# Mutating a minibinder against SinR

Our target was the HTH-type transcriptional regulator SinR, from Bacteroidota.

Target sequence: MLNFAFMDIKIKFGQKVKELRLEKGLSQEAFAHLAELDRTYISSIEKGDRNVSITVIEKIATALDIEITKLFEWKKE

Starting minibinder: SSSELGEGEEEELERIRERLIRRIIAIALNRAVRVIKERMRRNPESDDREEDPGILYFLMRAVELAHDAVDRALAQ

Co-folded model of the target and the binder:
Amino acid sequence: MLNFAFMDIKIKFGQKVKELRLEKGLSQEAFAHLAELDRTYISSIEKGDRNVSITVIEKIATALDIEITKLFEWKKE
Amino acid sequence: SSSELGEGEEEELERIRERLIRRIIAIALNRAVRVIKERMRRNPESDDREEDPGILYFLMRAVELAHDAVDRALAQ
Repeated sequence: MLNFAFMDIKIKFGQKVKELRLEKGLSQEAFAHLAELDRTYISSIEKGDRNVSITVIEKIATALDIEITKLFEWKKE
Repeated sequence: SSSELGEGEEEELERIRERLIRRIIAIALNRAVRVIKERMRRNPESDDREEDPGILYFLMRAVELAHDAVDRALAQ
């Protein structure tokens, strides 16, 4: 299994955000509203196209009702 | 003790290893996040900048260091 050092961290983060959003049954629009972010911004994050500030990370965690650490719980295969 | 190297013992050891790794990583991440949050409380004028170039990389470095520390601890 590949180490996280070999993968684009932005892509891994975006995949996790999408996974958790879908677990909550949220559309991108509903999630963007809860996070107080634009829907296109959410879409860019989930694609791995964006650097994010800690403020944005915290908004995401709050909208998902999770601890920030859950966004970095990436499973080994 | 090493006399019984069955499938059950290997699976249990693997579960313990994964649980320990997850807990150490969570502790390291929570510590890193607290440091960043305290810094942001003191300097709120830079809070909304998307220009912060390395928060994800900084947090992932913390995860990698925690992983290495766990590996060393379990090797002993």

All structures and outcomes here are predictions rather than measurements, and real binding may differ.

## 1. L56E

Let's begin in the binder's second helix, where Leu56 lay against the target's Ile9, Lys10, Phe13, Val52 and Phe72. We swapped it for glutamate. Predicted affinity fell, and the binder could no longer be placed with confidence. Most likely, a charge was too costly to bury among such largely hydrophobic neighbors. We kept the starting design.

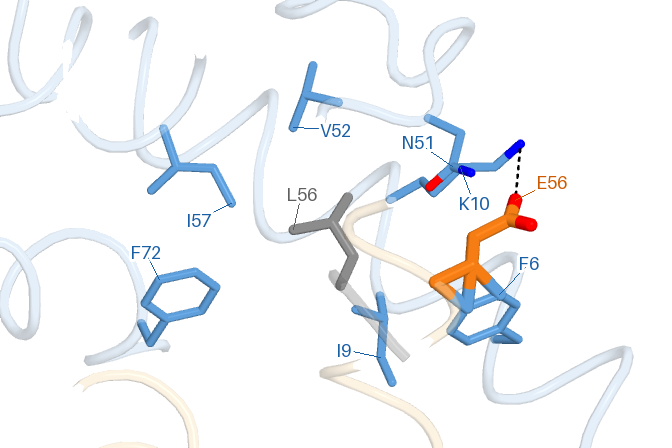
L56E, with the old side chain gray, the new one orange, and target residues including Ile9, Val52 and Phe72 blue. Throughout, dashed lines are the polar contacts of just the one model drawn; only those that persist from model to model count as bonds in the text.

## 2. L29V

Over in the first helix, binder Leu29 touched the target's Thr69 and Phe72. This variant shortened it to valine.

The modelled interface improved, making this the best design so far. Valine kept both partners, while binder Arg22, Ile25 and Ala26 gained contacts with target Glu73, Phe72 and Thr69, respectively. Binder Val33 did lose target Ile68, and binder Asp47 its hydrogen bond to target Thr55. Perhaps the smaller side chain let this stretch of helix settle closer.

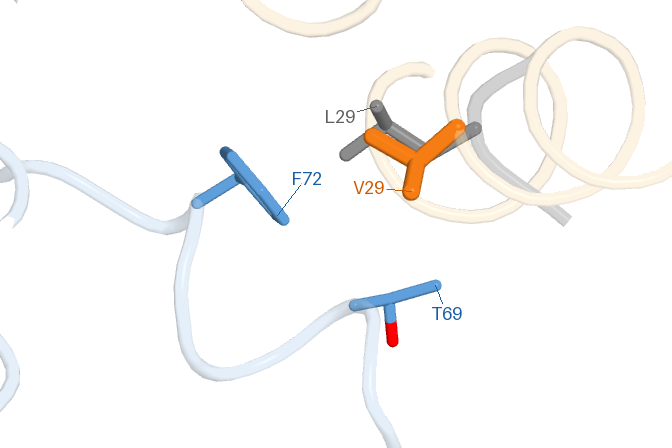
L29V beside the target's Thr69 and Phe72.

## 3. V29K

Stay with that valine, resting on target Thr69 and Phe72, and picture a lysine there. The calculation disfavored it and gave no reliable binding arrangement. A long, charged side chain probably fitted poorly against the aromatic ring, so valine stayed.

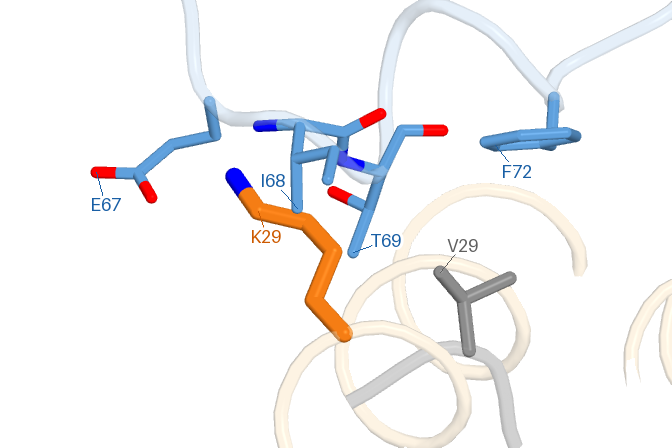
V29K laid onto the earlier design's pose, near target Ile68, Thr69 and Phe72.

## 4. L56S + H67L

Two second-helix mutations came together here. Binder Leu56, now contacting target Lys10, Phe13 and Phe72, became serine, and binder His67, which only grazed target Trp74, became leucine. Predicted affinity decreased, and the binder's placement became uncertain. A small polar serine plausibly left the hydrophobic patch uncovered, though we can't separate the two effects.

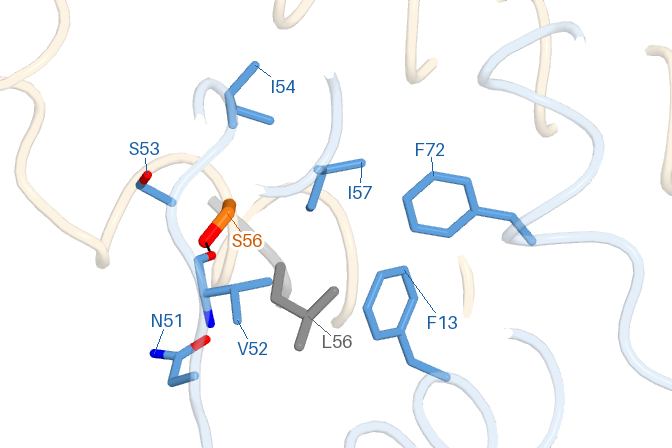
L56S with target residues including Phe13, Val52 and Phe72.

## 5. E14I

What about a position with no consistent target contact? Glu14, in the binder's first helix, became isoleucine. Predicted affinity was essentially unchanged, and we didn't keep the mutation. Isoleucine found no steady partner either, presumably lying too far from the interface, although binder Val63 lost touch with target Trp74.

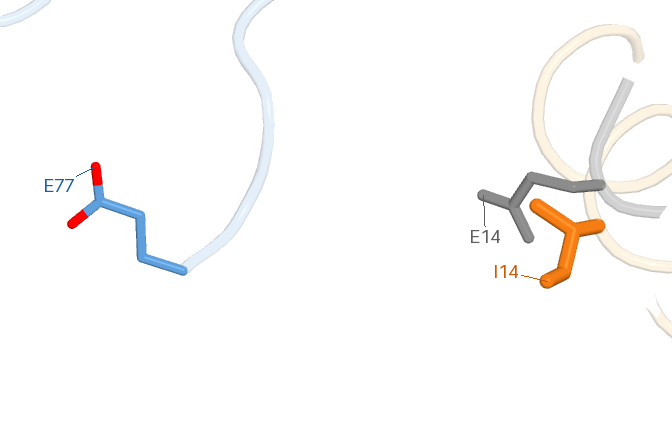
E14I shown with the target's Glu77.

## 6. R22L

Farther along that helix, binder Arg22 leaned on target Glu73, and leucine took its place. The modelled interface came out about the same, so arginine stayed. Leucine still touched Glu73, suggesting that this contact didn't depend on a positive charge. Elsewhere, binder Val63 lost target Trp74, and binder Asp71 its salt bridge to target Lys76.

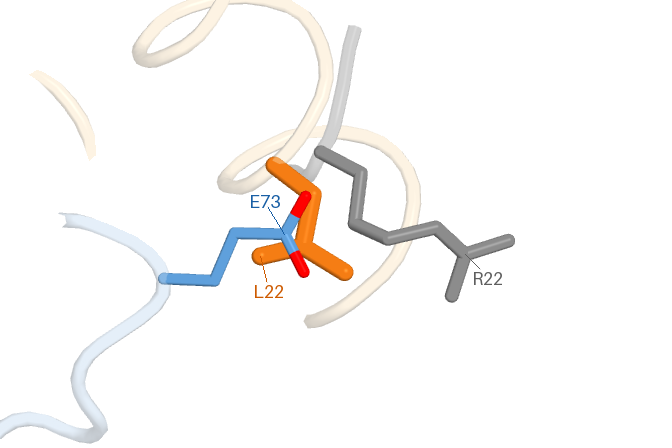
R22L next to the target's Glu73.

## 7. A26E + E51Q

This variant added one negative charge and removed another. First-helix Ala26 had sat against target Thr69, while Glu51, in the binder's loop, had formed a salt bridge with target Arg50. The pair was disfavored by the calculation, which left the complex poorly defined. Crowding at Thr69, loss of the charge pairing, or both could have been responsible.

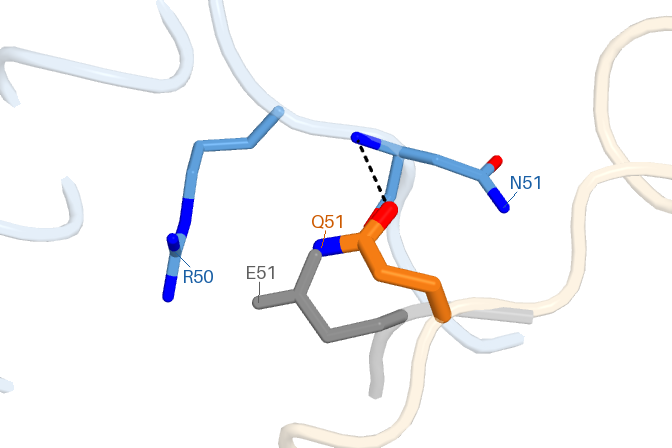
E51Q near the target's Arg50 and Asn51.

## 8. L56V + L59W

Now take two leucines in the binder's second helix. Leu56, on target Lys10, Phe13 and Phe72, shrank to valine, and Leu59, also on Phe72, grew to tryptophan. The modelled interface deteriorated, with no trustworthy pose left to inspect. Both replacements were hydrophobic, so shape was the likelier problem: valine may have fallen short, or tryptophan may have crowded Phe72.

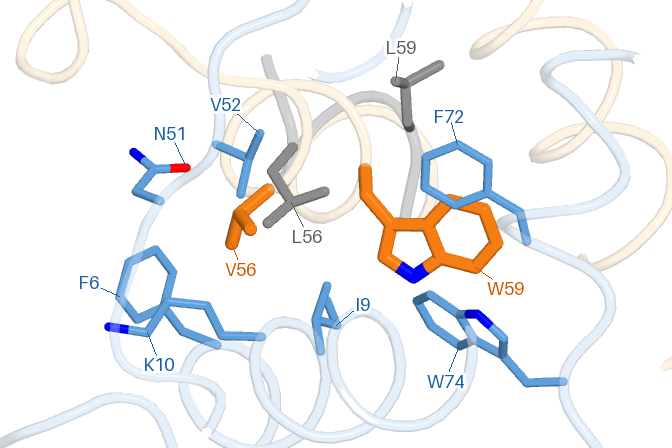
L56V + L59W among target residues including Ile9, Lys10, Phe72 and Trp74.

## 9. I25Y

The binder's Ile25 met that same target Phe72 from the first helix. With tyrosine in its place, predicted affinity fell and the docking became unreliable. You might expect two aromatic rings to pair well, but there may have been no room for the ring and its hydroxyl.

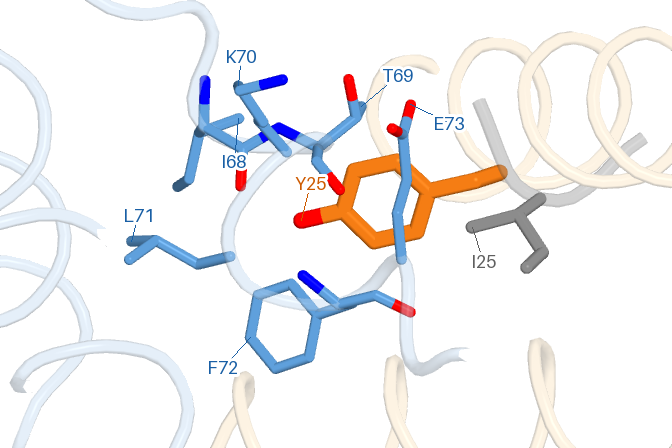
I25Y superimposed on the earlier design's pose, near target Thr69, Phe72 and Glu73.

## 10. N30H + Y57S

Here each binder helix took a mutation. Asn30, which brushed target Ile68 and Thr69, became histidine, and Tyr57, which rested on target Phe6, became serine. Predicted affinity held about level, and neither was carried forward. Histidine settled against Thr69, while serine gave up Phe6 and only skimmed target Ile9. A gain may have offset a loss, or neither mattered much.

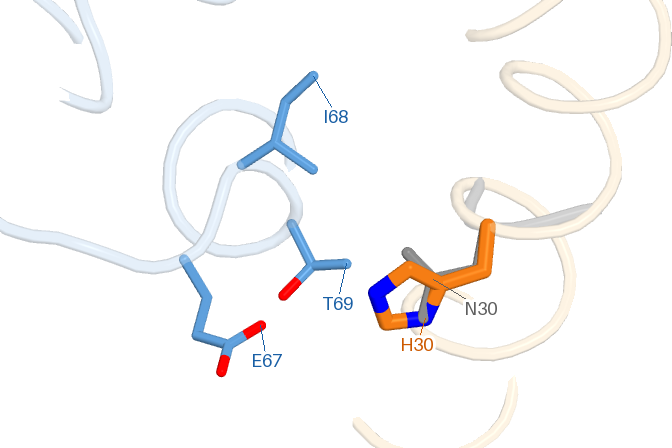
N30H beside the target's Glu67, Ile68 and Thr69.

## 11. P53Q + L56V

Early in the binder's second helix, Pro53 lightly touched target Asn51. It became glutamine, while binder Leu56, on target Lys10, Phe13 and Phe72, became valine. Predicted affinity decreased, and no convincing complex emerged. Every variant replacing Leu56 had now fared worse, hinting that its size and hydrophobicity mattered, though losing a rigid proline could also have contributed.

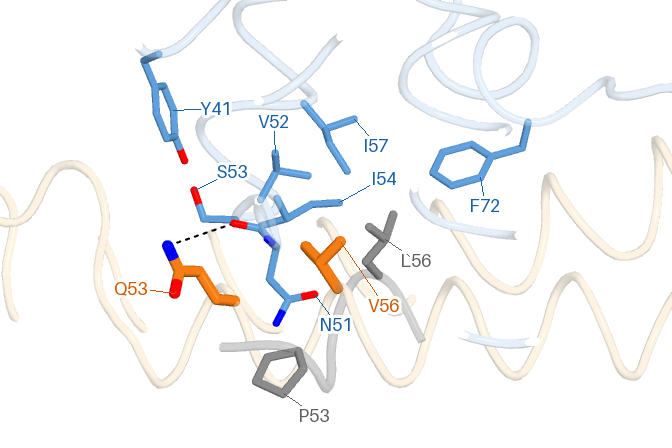
P53Q + L56V with target residues including Asn51, Val52 and Phe72.

## 12. A26L

Back in the first helix, binder Ala26, against target Thr69, was changed on its own to leucine. The calculation disfavored this variant and couldn't settle on how it bound. Together with the earlier glutamate variant, that suggested a space too tight for a large side chain, charged or not.

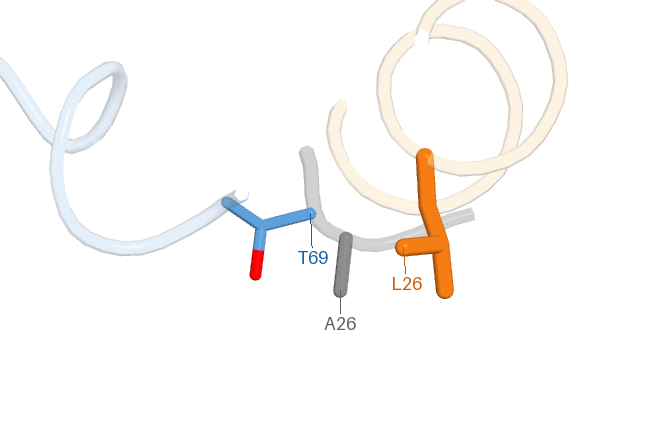
A26L facing the target's Thr69.

## 13. P44G + I55A

Pro44, in the binder's loop, had no steady target partner and became glycine. Ile55, in its second helix, made only glancing contact with target Val52, Ser53 and Ile54, and became alanine.

Predicted affinity rose sharply, and both mutations joined L29V in the best design so far. Glycine still had no steady partner, and alanine just brushed Val52 and Ile54. But the backbone of binder Asp47, Arg49 and Glu50 gained hydrogen bonds to target Thr55, Ser53 and Tyr41, respectively. Added flexibility, reduced bulk or both may have let the loop lie against the target; neither mutation was tried alone.

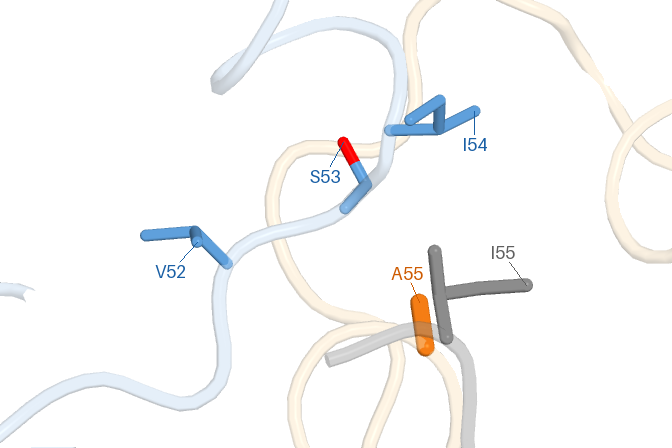
I55A alongside the target's Val52, Ser53 and Ile54.

## 14. V63A

On that background, second-helix Val63 of the binder scarcely reached target Phe72. When it was trimmed to alanine, predicted affinity increased, giving a new best design so far.

Alanine nestled against target Phe72 and Trp74, and binder Ile25, Pro53 and Glu64 picked up target Glu73, Asn51 and Trp74, respectively. In exchange, binder Arg22, Leu56 and His67 let go of target Glu73, Phe72 and Lys76. The smaller, helix-friendly residue probably allowed a closer fit over the two aromatic rings.

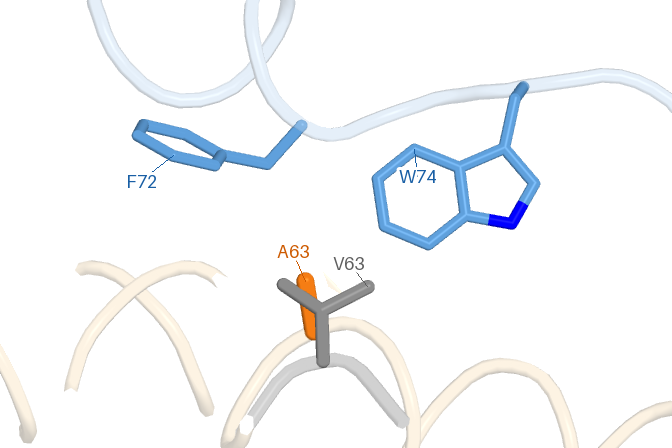
V63A beside the target's Phe72 and Trp74.

## 15. E50L

In the binder's loop, Glu50 lay against target Tyr41 and Val56, with its backbone hydrogen-bonded to Tyr41 and to the backbone of target Ser53. It became leucine.

The calculation showed no clear preference, so glutamate stayed. Leucine preserved all those interactions, which apparently needed no carboxylate. Elsewhere, binder Arg22 and Glu51 gained contacts with target Glu73 and Arg50, while binder Ile25 lost target Phe72 and Glu73.

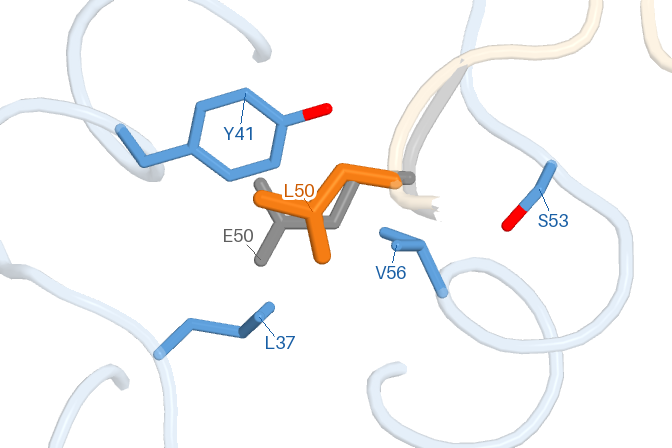
E50L among the target's Leu37, Tyr41, Ser53 and Val56.

## 16. H67V

By now, His67 in the binder's second helix touched target Glu73 and Trp74 and hydrogen-bonded to the Trp74 backbone. With valine substituted, the modelled interface deteriorated. Valine made no lasting target contact, and among other shifts, binder Ala63 lost target Phe72 and binder Asp71 lost target Lys76. It seems valine lacked both the reach and the polar atoms this site called for.

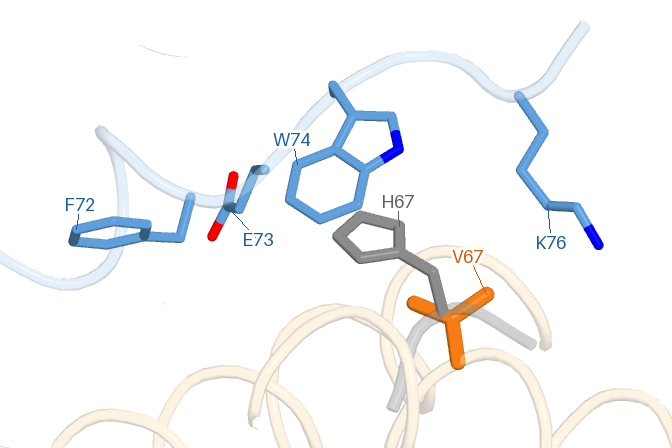
H67V near the target's Phe72, Glu73, Trp74 and Lys76.

## 17. E51H

Glu51, in the binder's loop, hydrogen-bonded to target Tyr41 and to the backbone of target Asn51. This variant put histidine there. Predicted affinity fell, and we kept glutamate. Histidine found no stable partner, binder Asp47 lost its bond to target Thr55, and binder Glu50 came away from Tyr41. The glutamate had probably helped anchor the surrounding loop.

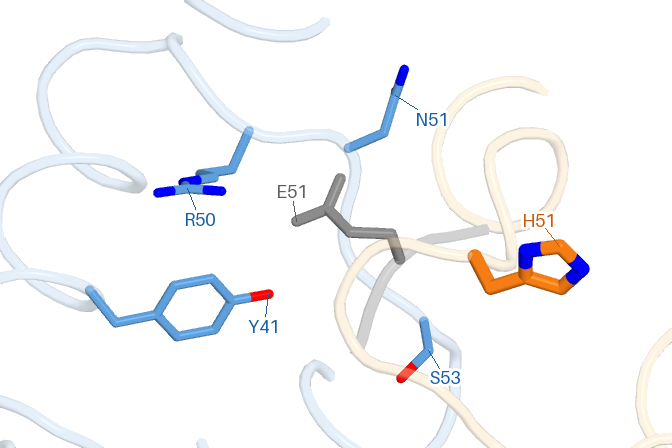
E51H with the target's Tyr41, Arg50, Asn51 and Ser53.

## What this target wants from a binder

So where did we end up? The best design overall carried L29V + P44G + I55A + V63A, with a confidently modelled interface and predicted affinity far above that of the start.

Final sequence: SSSELGEGEEEELERIRERLIRRIIAIAVNRAVRVIKERMRRNGESDDREEDPGALYFLMRAAELAHDAVDRALAQ

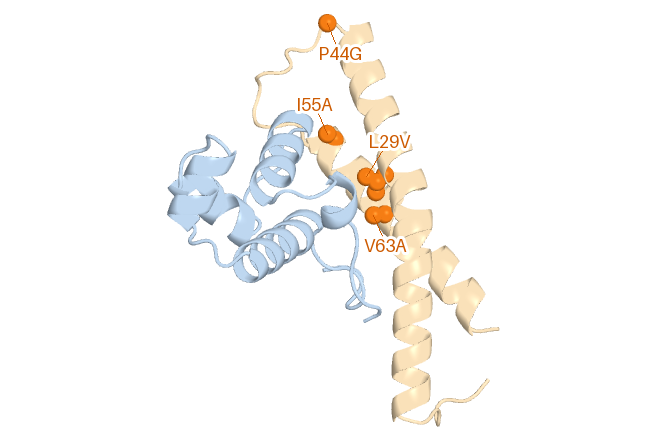
The whole final complex, with the target pale blue, the binder pale orange, and side chains that differ from the start as orange spheres.

First, the predictions favored a hydrophobic center. Binder Leu56 and Met60 covered the patch around target Ile9 and Phe13, while binder Ile25, Val29, Leu59, Met60 and Ala63 surrounded target Phe72. Binder Val33, Ile36 and Met40 gathered on target Ile54, and binder Lys37 paired with target Glu58, although those positions, like Met60, were never varied.

Second, they favored compact side chains on the binder: alanine at 26 and 63, valine at 29, and Gly44 with Ala55 as a pair. They also favored particular polar anchors, namely binder Glu51 at target Tyr41 and Asn51, binder His67 at target Trp74, and a loop backbone able to hydrogen-bond along the target. Binder positions 14, 22 and 50 tolerated the hydrophobic replacements tried, without a predicted gain.

And what should you avoid? Going by the predictions, keep glutamate out of binder position 56 and lysine out of 29, avoid extra bulk at 25 and 26, and don't give up the hydrogen bonds at 51 and 67.